Antibody variants against a DUF2489 domain-containing protein

The binder covers a mostly helical surface of a DUF2489 domain-containing protein from Micrococcales, where aromatic and aliphatic side chains lie alongside many acidic ones. It is an antibody Fv, with heavy and light chains each numbered sequentially. All structures and outcomes here come from computation, and none is measured.

Target sequence: MDIETIRLSLGAFLTSPGAGVLGLIGAALLTYVGVDKRLRAERRLALDARAATRAQDSENDARERWQLLFTFLWDNQEDLGATSVLHGLGVLRELATTSQQLGMLEVLTLAVLEDAEEELAR

Starting design: VH: EVQLQQSGAELVKPGASVKLSCTASGFTHYSFYMHWVKQRPEKGLEWIGRIFPLFGMPKYDPKFQDKATITADTSSNTAYLQLSSLTSEDTAVYYCAGRYRRSGFYWGQGTTLTVSS VL: DIQMTQSPASLSASVGETVTITCRASGNVGNRLAWYQQKQGKSPQLLVYNADRLADGVPSRFSGSGSGTQYSLKINSLQPEDFGSYYCQHHSGFIYTFGGGTKLEIK

Computed backbone of the complex, before any changes:
């Protein structure tokens, strides 16, 4: 999966209900894109002296960006609200490449849904 | 059911460093948001910081940022609290804790640290 | 940063009485509040999470309530095993804050 697909998918979901949703989701997206752009610029400068065989570095960079977005959703789930977190989890699911990542998403999804159900029961 | 097992009591001299451990057992997908809390004798509870053990991404209360270092070993489900430049003010019981739902903690049994000449 | 003021600092009561412990926050806490019991020499144990939900295994004589900036833990029909210290806890994002504690002594 690539960053453009992520960007377009999250752009379509920016209209989700919930206070502060657009701002926080936008910050998560900008963090993700900004890290990717910085890392790519640094590699390009180094690659002037090296071959374009840095596929492993690109995979490590993608894994780091995935973890940053997941951590952002986890740390801010209370402020973002369930709908916004679930939309962000959809993006992370599209990007996931390992069963560990999918397992982490399942746990956060269940936690968010349980909290939402408890709020509604109040 | 998650259980948090902490390392044993420590007696250390001022100026030294110490590394306390907390190992999660029992299945959760991830004991993946582990906290450290300090309690001095007859005192209240103070939050030190937290880590994602799978990612190694620690965060701290600012007053502990120069005192504490939180790390993790993902292969053993273990988080660590390292305390540096120990003084008598660091004498306390240190707890690890896991997140229970949105607002609560599960607690380890605590590790007593005594800093004495 | 939200500050938590817990009161009273100490409380004496007889078995069978009903007691109430209060936490006041300097700002809106929502449901991001928990209550703990700590018996001497033991780890804290969760009583209430999400402001008013009882943790598994906690007797129904305990209850949490409140909203906005003021929250309470109520213990109905106090039992001898209820003595100890009680703490409230709030978090915002990843920052956690505890109240100063309430020591409950049984007459």
């Amino acid at each position: 999966m690539d960053i453009e697909t992520i960007r377009l998918s999250l752009g379509a979901f920016l209209t989700s209900p919930g206070a502060g949703v657009l701002g926080l989701i936008g910050a998560a997206l900008l963090t993700y894109v900004g890290v990717d752009k910085r890392l790519r610029a640094e590699r390009r400068l180094a690659l002037d002296a090296r071959a374009a065989t840095r596929a492993q570095d690109s995979e490590n960079d993608a894994r780091e960006r995935w973890q940053l977005l997941f951590t952002f959703l986890w740390d801010n789930q209370e402020d973002l609200g369930a709908t916004s977190v679930l939309h962000g989890l959809g993006v992370l699911r599209e990007l996931a490449t390992t069963s560990q990542q999918l397992g982490m998403l399942e746990v956060l999804t269940l936690a968010v849904l349980e909290d939402a159900e408890e709020e509604l029961a109040r | 059911e998650v259980q948090l097992q902490q390392s044993g009591a420590e007696l250390v001299k001022p100026g030294a460093s110490v590394k306390l451990s907390c190992t999660a057992s029992g299945f959760t997908h991830y004991s993946f948001y582990m906290h450290w809390v300090k309690q001095r004798p007859e005192k209240g509870l103070e939050w030190i910081g937290r880590i994602f053990p799978l990612f190694g991404m620690p965060k701290y209360d600012p007053k502990f940022q120069d005192k504490a270092t939180i790390t993790a070993d993902t292969s053993s489900n273990t988080a660590y609290l390292q305390l540096s430049s120990l003084t008598s003010e660091d004498t306390a019981v240190y707890y690890c804790a896991g997140r229970y739902r949105r607002s609560g903690f599960y607690w380890g049994q605590g590790t007593t640290l005594t800093v004495s000449s | 940063d939200i500050q938590m003021t817990q009161s009273p600092a100490s409380l004496s009561a007889s078995v069978g009485e009903t007691v109430t412990i209060t936490c006041r926050a300097s700002g809106n806490v929502g449901n991001r509040l928990a209550w703990y019991q700590q018996k001497q020499g033991k780890s804290p144990q969760l009583l209430v999470y999400n402001a008013d939900r009882l943790a598994d295994g906690v007797p129904s004589r305990f209850s949490g309530s409140g909203s906005g900036t003021q929250y309470s833990l109520k213990i109905n029909s106090l039992q001898p095993e209820d003595f100890g210290s009680y703490y409230c806890q709030h978090h915002s994002g990843f920052i956690y804050t505890f109240g100063g504690g309430t020591k409950l002594e049984i007459k």

1. Consider heavy-chain M57I, which is predicted to worsen binding. Met57, in CDR-H2, packs against target Leu68, and with isoleucine the complex can no longer be modelled confidently. Both side chains are hydrophobic, so shape is the likely difference: methionine is long and flexible, while isoleucine branches close to the backbone. The starting design remains the running best.

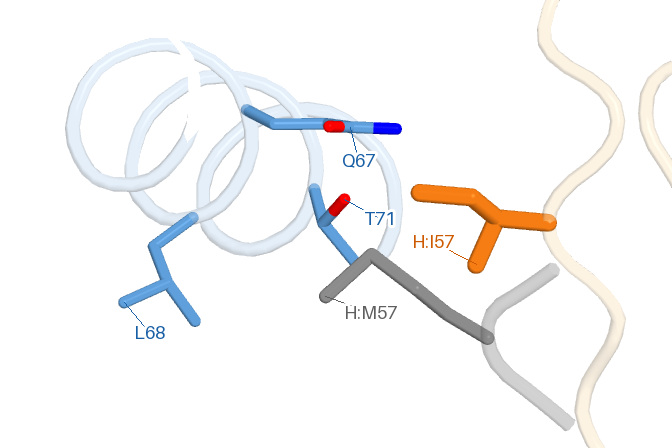
Heavy-chain M57I beside target Gln67, Leu68 and Thr71, with the old side chain gray, the new one orange and target residues blue. Throughout, dashed lines are the polar contacts of just the one model drawn; the description keeps to bonds found in a majority of the models.

2. Computed for heavy-chain F55L: weaker binding to the target. The CDR-H2 ring of Phe55 rests against target Gln67, Phe70 and Met104, spanning two helical stretches. The leucine variant has no reliable placement. A smaller side chain without a flat aromatic face plausibly covers this patch less well, and Phe55 stays.

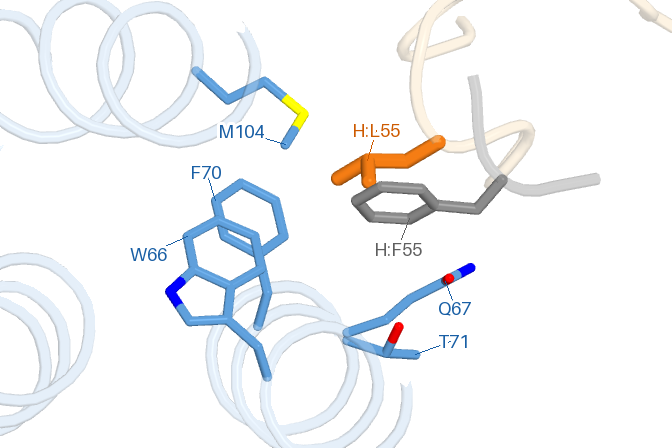
Heavy-chain F55L with target Trp66, Gln67, Phe70, Thr71 and Met104.

3. Flagging heavy-chain L54F + R99H with light-chain S92Y + F94G: predicted to bind tighter than the running best. In CDR-H2, Phe54 keeps leucine's contact with target Met104 and extends to Gln100. In CDR-L3, Tyr92 packs on target Asp79 where serine had no steady partner, while Gly94 only grazes Asp75, as phenylalanine did. In CDR-H3, His99 gives up arginine's salt bridge to target Glu78 and just brushes Trp74. Elsewhere, heavy-chain Lys59 gains a salt bridge to target Asp75.

The added contacts may outweigh the losses, though no replacement can be credited alone. All four are carried forward.

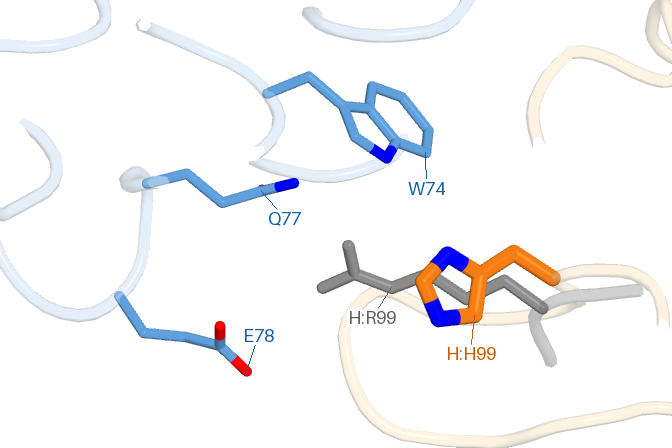
Heavy-chain R99H with target Trp74, Gln77 and Glu78.

4. The light-chain H91N replacement greatly reduces predicted affinity for the target. His91, in CDR-L3, hydrogen-bonds to target Glu78, and the asparagine variant yields no trustworthy complex. Asparagine can also donate a hydrogen bond, but it is shorter, so the reach and orientation of the histidine ring probably matter. His91 is retained.

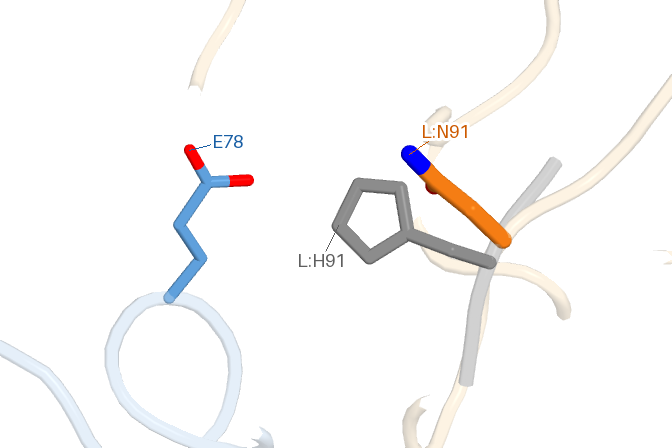
Light-chain H91N with target Glu78.

5. Consider heavy-chain Y30P + F32V + F52Y with light-chain Y49F, which is expected to worsen binding sharply. In the running best, CDR-H1 Tyr30 packs on target Gly103, while nearby Phe32 has no steady contact. Phe52 of CDR-H2 lies against target Phe70, Thr71 and Trp74, and framework Tyr49 hydrogen-bonds to Glu118.

The variant's position on the target is uncertain. Proline constrains the backbone, Tyr52 brings a hydroxyl to a largely hydrophobic contact, and Phe49 lacks a hydrogen-bonding group. Any of these could contribute, and the set is dropped.

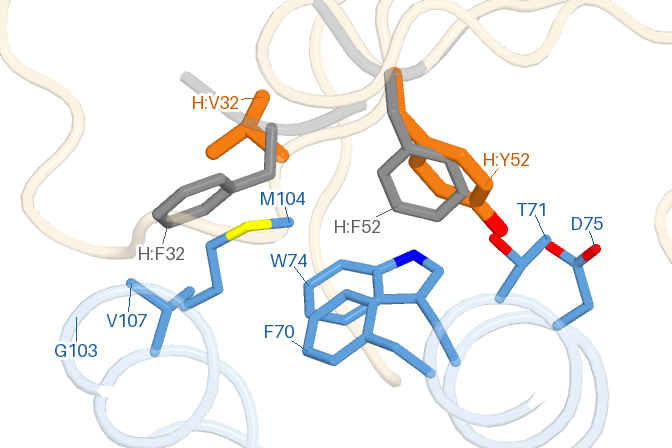
Heavy-chain F52Y and F32V, overlaid on the earlier pose, near target Phe70, Thr71, Trp74, Met104 and Val107.

6. Computed for heavy-chain Y33F with light-chain R53H + G94S: much weaker binding. Tyr33, in CDR-H1, packs on target Trp74 and hydrogen-bonds to Asp75. Arg53, in CDR-L2, packs on target Arg122 despite their like charges, and Gly94 skims Asp75. No dependable pose emerges. Loss of the Tyr33 hydroxyl is a plausible cause, although it is not tested alone, and any relief of repulsion at Arg122 fails to compensate. The running best stands.

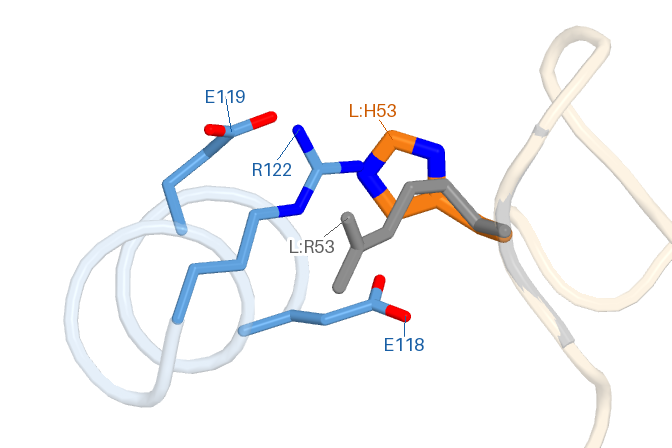
Light-chain R53H, overlaid on the earlier pose, with target Glu118, Glu119 and Arg122.

7. Flagging heavy-chain K59R: modelled as looser than the running best. Lys59, in CDR-H2, forms a salt bridge with target Asp75. Arginine preserves the charge, yet the variant cannot be placed with confidence. Its broad guanidinium group may fit less easily than lysine's compact amine, so lysine remains.

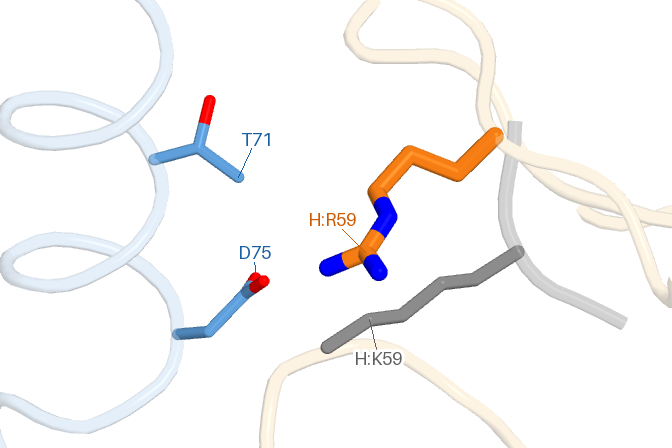
Heavy-chain K59R with target Thr71 and Asp75.

8. The combination of heavy-chain Y30H with light-chain Y49W + G93S + G94I strongly reduces computed affinity. It alters the Tyr30 packing on target Gly103 and removes the Tyr49 hydroxyl that bonds to target Glu118. It also adds side chains to two CDR-L3 glycines, both lightly touching target Asp75 and Gly93 also near Asn76. Crowding or a change in loop shape is possible, but without a credible pose the cause stays open. Nothing is kept.

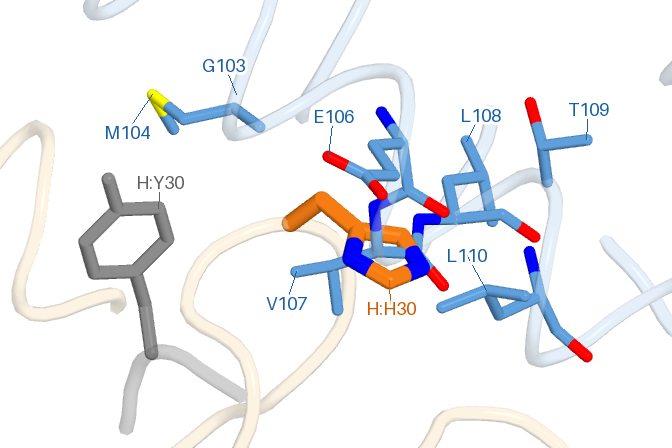
Heavy-chain Y30H, overlaid on the earlier pose, near target Gly103, Met104 and Val107.

9. Consider heavy-chain K59N + R102W with light-chain D52Y + H91R, which is predicted to weaken binding substantially. Arg102, in CDR-H3, hydrogen-bonds to target Gln77, packs on Glu78 and forms a salt bridge with Asp115. Tryptophan cannot supply that charge, nor can Asn59 replace the lysine charge at target Asp75. The variant also changes His91, the partner of target Glu78, and CDR-L2 Asp52, which only grazes Arg122.

No binding geometry is well supported. Disturbing several polar contacts at once probably costs too much, and the variant is set aside.

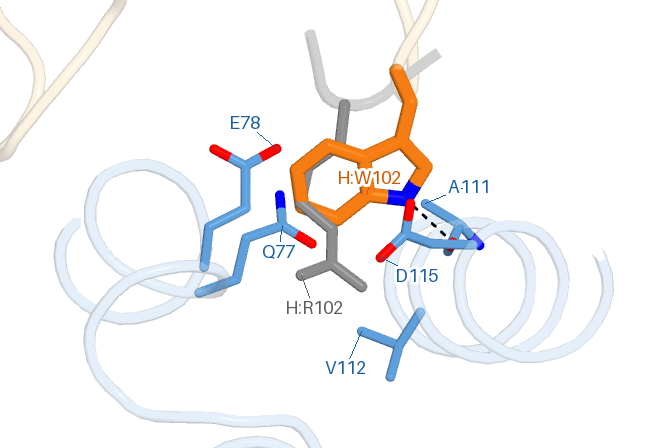
Heavy-chain R102W with target Gln77, Glu78, Ala111, Val112 and Asp115.

10. Computed for heavy-chain F105I with light-chain N31S + G93N: much tighter binding. Heavy-chain position 105, in CDR-H3, has no steady target contact before or after. In CDR-L1, Ser31 lightly touches target Glu78 and Asp79, where asparagine grazed only Glu78. Asn93 keeps a faint contact with target Asp75.

These local contacts hardly explain the gain, and the larger changes lie elsewhere. Heavy-chain Phe32 now packs on target Phe70, Trp74 and Leu108. Meanwhile, heavy-chain Phe52 leaves target Thr71 and Trp74, and heavy-chain Arg50 loses its salt bridge to Asp75. The replacements may together reseat the loops, letting Phe32 engage the hydrophobic patch. This variant becomes the running best.

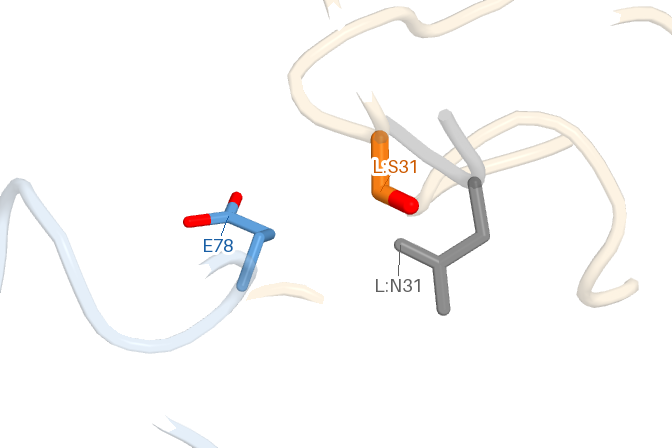
Light-chain N31S with target Glu78.

11. Flagging heavy-chain Y100A: expected to be looser than the running best. The CDR-H3 ring of Tyr100 packs on target Val107, whereas alanine barely reaches Val107 and Trp74. Other heavy-chain contacts shift too. Tyr30 loses target Met104, Phe32 loses Leu108, and Tyr33 stops packing on Asp75.

Heavy-chain Arg50, Phe52 and Met57 pick up target Asp75, Thr71 and Gln67, respectively, without making up the difference. Tyr100 seems to help seat its neighbours as well as covering Val107, and it stays.

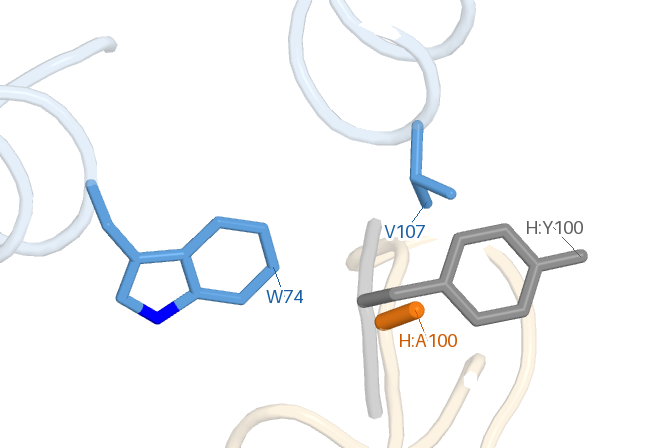
Heavy-chain Y100A with target Trp74 and Val107.

12. The combination of heavy-chain Y100N + R102S with light-chain N93D markedly reduces predicted affinity. Arg102 now packs along target Trp74, Gln77 and Glu78, hydrogen-bonding to the Trp74 backbone and pairing with the Glu78 carboxylate. Serine has neither the length nor the charge for this role. Asn100 removes the ring from target Val107, and Asp93 puts a negative charge near target Asp75. Each is a plausible liability, but the pose is too uncertain to separate them. None is adopted.

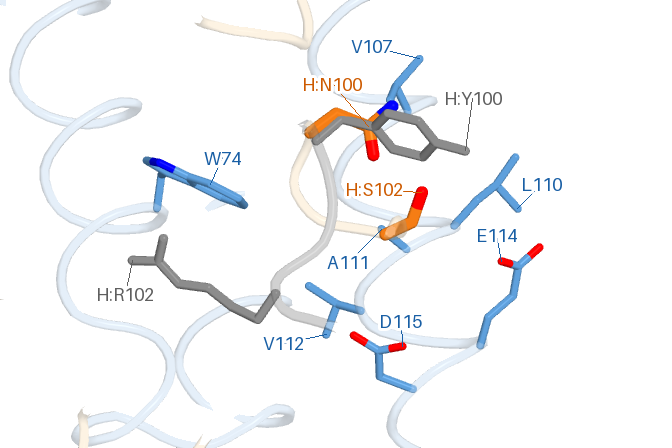
Heavy-chain R102S and Y100N, overlaid on the earlier pose, near target Trp74, Val107, Ala111 and Asp115.

13. Consider heavy-chain R102D with light-chain R53K + Y96F, which is computed to worsen binding greatly. Asp102 reverses the charge facing target Glu78. The other changes are chemically milder: Lys53 keeps the charge with which arginine now pairs with target Glu119, and CDR-L3 Tyr96 has no steady contact to lose. The complex is not confidently resolved. Repulsion at Glu78 is the leading suspect, though unproven, and the running best is unchanged.

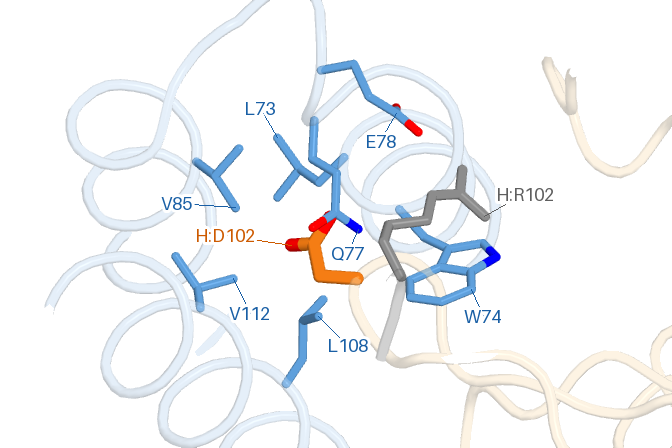
Heavy-chain R102D, overlaid on the earlier pose, near target Trp74, Gln77 and Glu78.

14. Computed for heavy-chain R101K: tighter binding to the target. Arg101, in CDR-H3, packs on target Ala111 and forms salt bridges with Glu114, Asp115 and Glu118. Lysine keeps only the bridge to Glu114. Target Asp115 also changes hydrogen-bond partners, from heavy-chain Ser103 to light-chain Tyr49.

The contacts alone do not explain why a smaller network does better. Perhaps the slimmer lysine lets surrounding groups settle more comfortably while preserving the positive charge. Lys101 is carried forward.

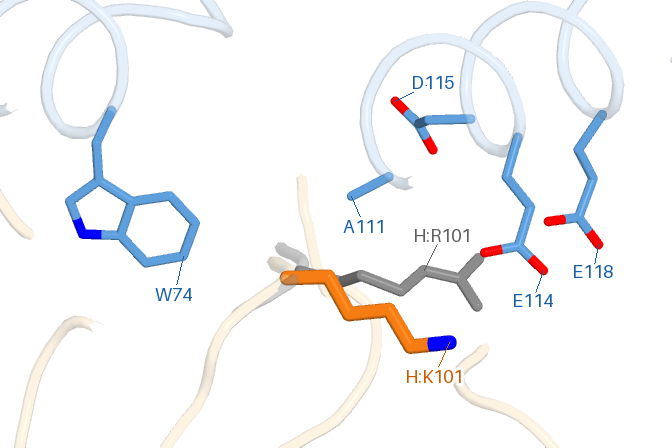
Heavy-chain R101K with target Trp74, Ala111, Glu114, Asp115 and Glu118.

15. Flagging heavy-chain Y33N + F54Q + R102Y: predicted to be far looser than the running best. The antibody adopts a different pose. Asn33 hydrogen-bonds to target Trp74, but tyrosine's packing and its bond to Asp75 are gone. Gln54 has no steady contact, where phenylalanine covered target Gln100 and Met104. Tyr102 packs on target Glu78 and makes a backbone hydrogen bond with it, but cannot form a salt bridge. The new polar contacts apparently do not repay the lost packing and charge, so the variant is discarded.

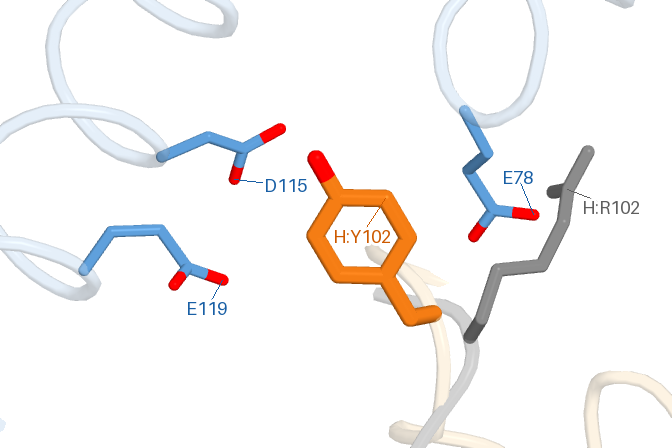
Heavy-chain R102Y, with the old binder overlaid on the new pose, near target Glu78, Asp115 and Glu119.

16. The combination of heavy-chain H29V + Y100H with light-chain Y49R greatly reduces modelled affinity. Position 29, in CDR-H1, has no steady contact either way, and His100 loses tyrosine's packing on target Val107. Arg49 trades a hydrogen bond to target Asp115 for salt bridges with Asp115 and Glu118. Further bridges link heavy-chain Arg50 and Lys59 to target Asp75, and heavy-chain Arg102 to Glu114.

However, heavy-chain Phe32 comes away from target Phe70, Trp74 and Met104. As in variant 11, replacing Tyr100 accompanies lost Phe32 packing, and extra salt bridges seem a poor exchange. These replacements are not kept.

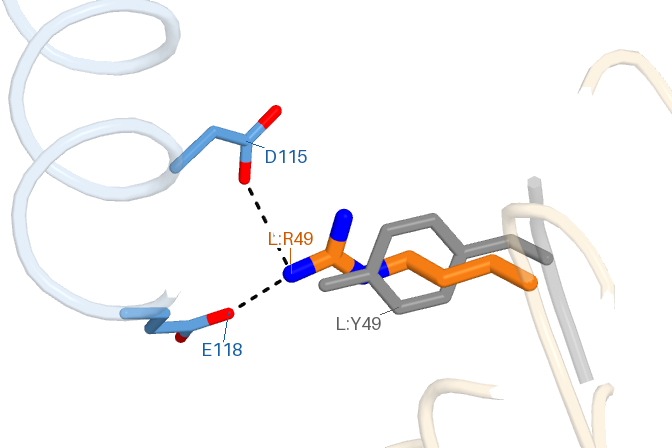
Light-chain Y49R with target Asp115 and Glu118.

The overall best is variant 14, which carries heavy-chain L54F + R99H + R101K + F105I and light-chain N31S + S92Y + G93N + F94G. Its interface is modelled confidently, and its predicted binding is far better than that of the starting design.

Final design: VH: EVQLQQSGAELVKPGASVKLSCTASGFTHYSFYMHWVKQRPEKGLEWIGRIFPFFGMPKYDPKFQDKATITADTSSNTAYLQLSSLTSEDTAVYYCAGHYKRSGIYWGQGTTLTVSS VL: DIQMTQSPASLSASVGETVTITCRASGNVGSRLAWYQQKQGKSPQLLVYNADRLADGVPSRFSGSGSGTQYSLKINSLQPEDFGSYYCQHHYNGIYTFGGGTKLEIK

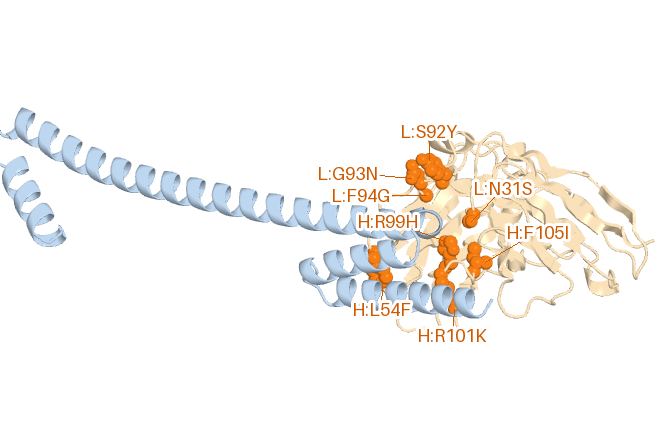
The whole final complex, with the target pale blue, the binder pale orange and side chains that differ from the start as orange spheres.

The predictions favor aromatic coverage of the target's hydrophobic patch at Phe70, Trp74, Met104, Val107 and Leu108. Heavy-chain Phe32 spans this patch, with Phe52, Phe54 and Phe55 gathered around target Met104 and Tyr100 on Val107. Single replacements support large rings at heavy-chain positions 55 and 100.

On the acidic surface, they favor well-placed donors and positive charges. Target Glu78 takes light-chain His91 and heavy-chain Arg102, Asp75 takes heavy-chain Tyr33, Glu114 takes heavy-chain Lys101, and Asp115 takes light-chain Tyr49 and Arg53. The preferences for His91 and Lys101 rest on isolated changes. Those for Tyr33, Tyr49, Arg53 and Arg102 are less certain, because these residues change only in combinations.

The predictions argue against shrinking the contact rings, placing acidic side chains opposite the target's carboxylates, and adding salt bridges at the expense of hydrophobic packing. Even conservative replacements need care, since lysine is favored over arginine at both heavy-chain positions 59 and 101 despite their identical charge.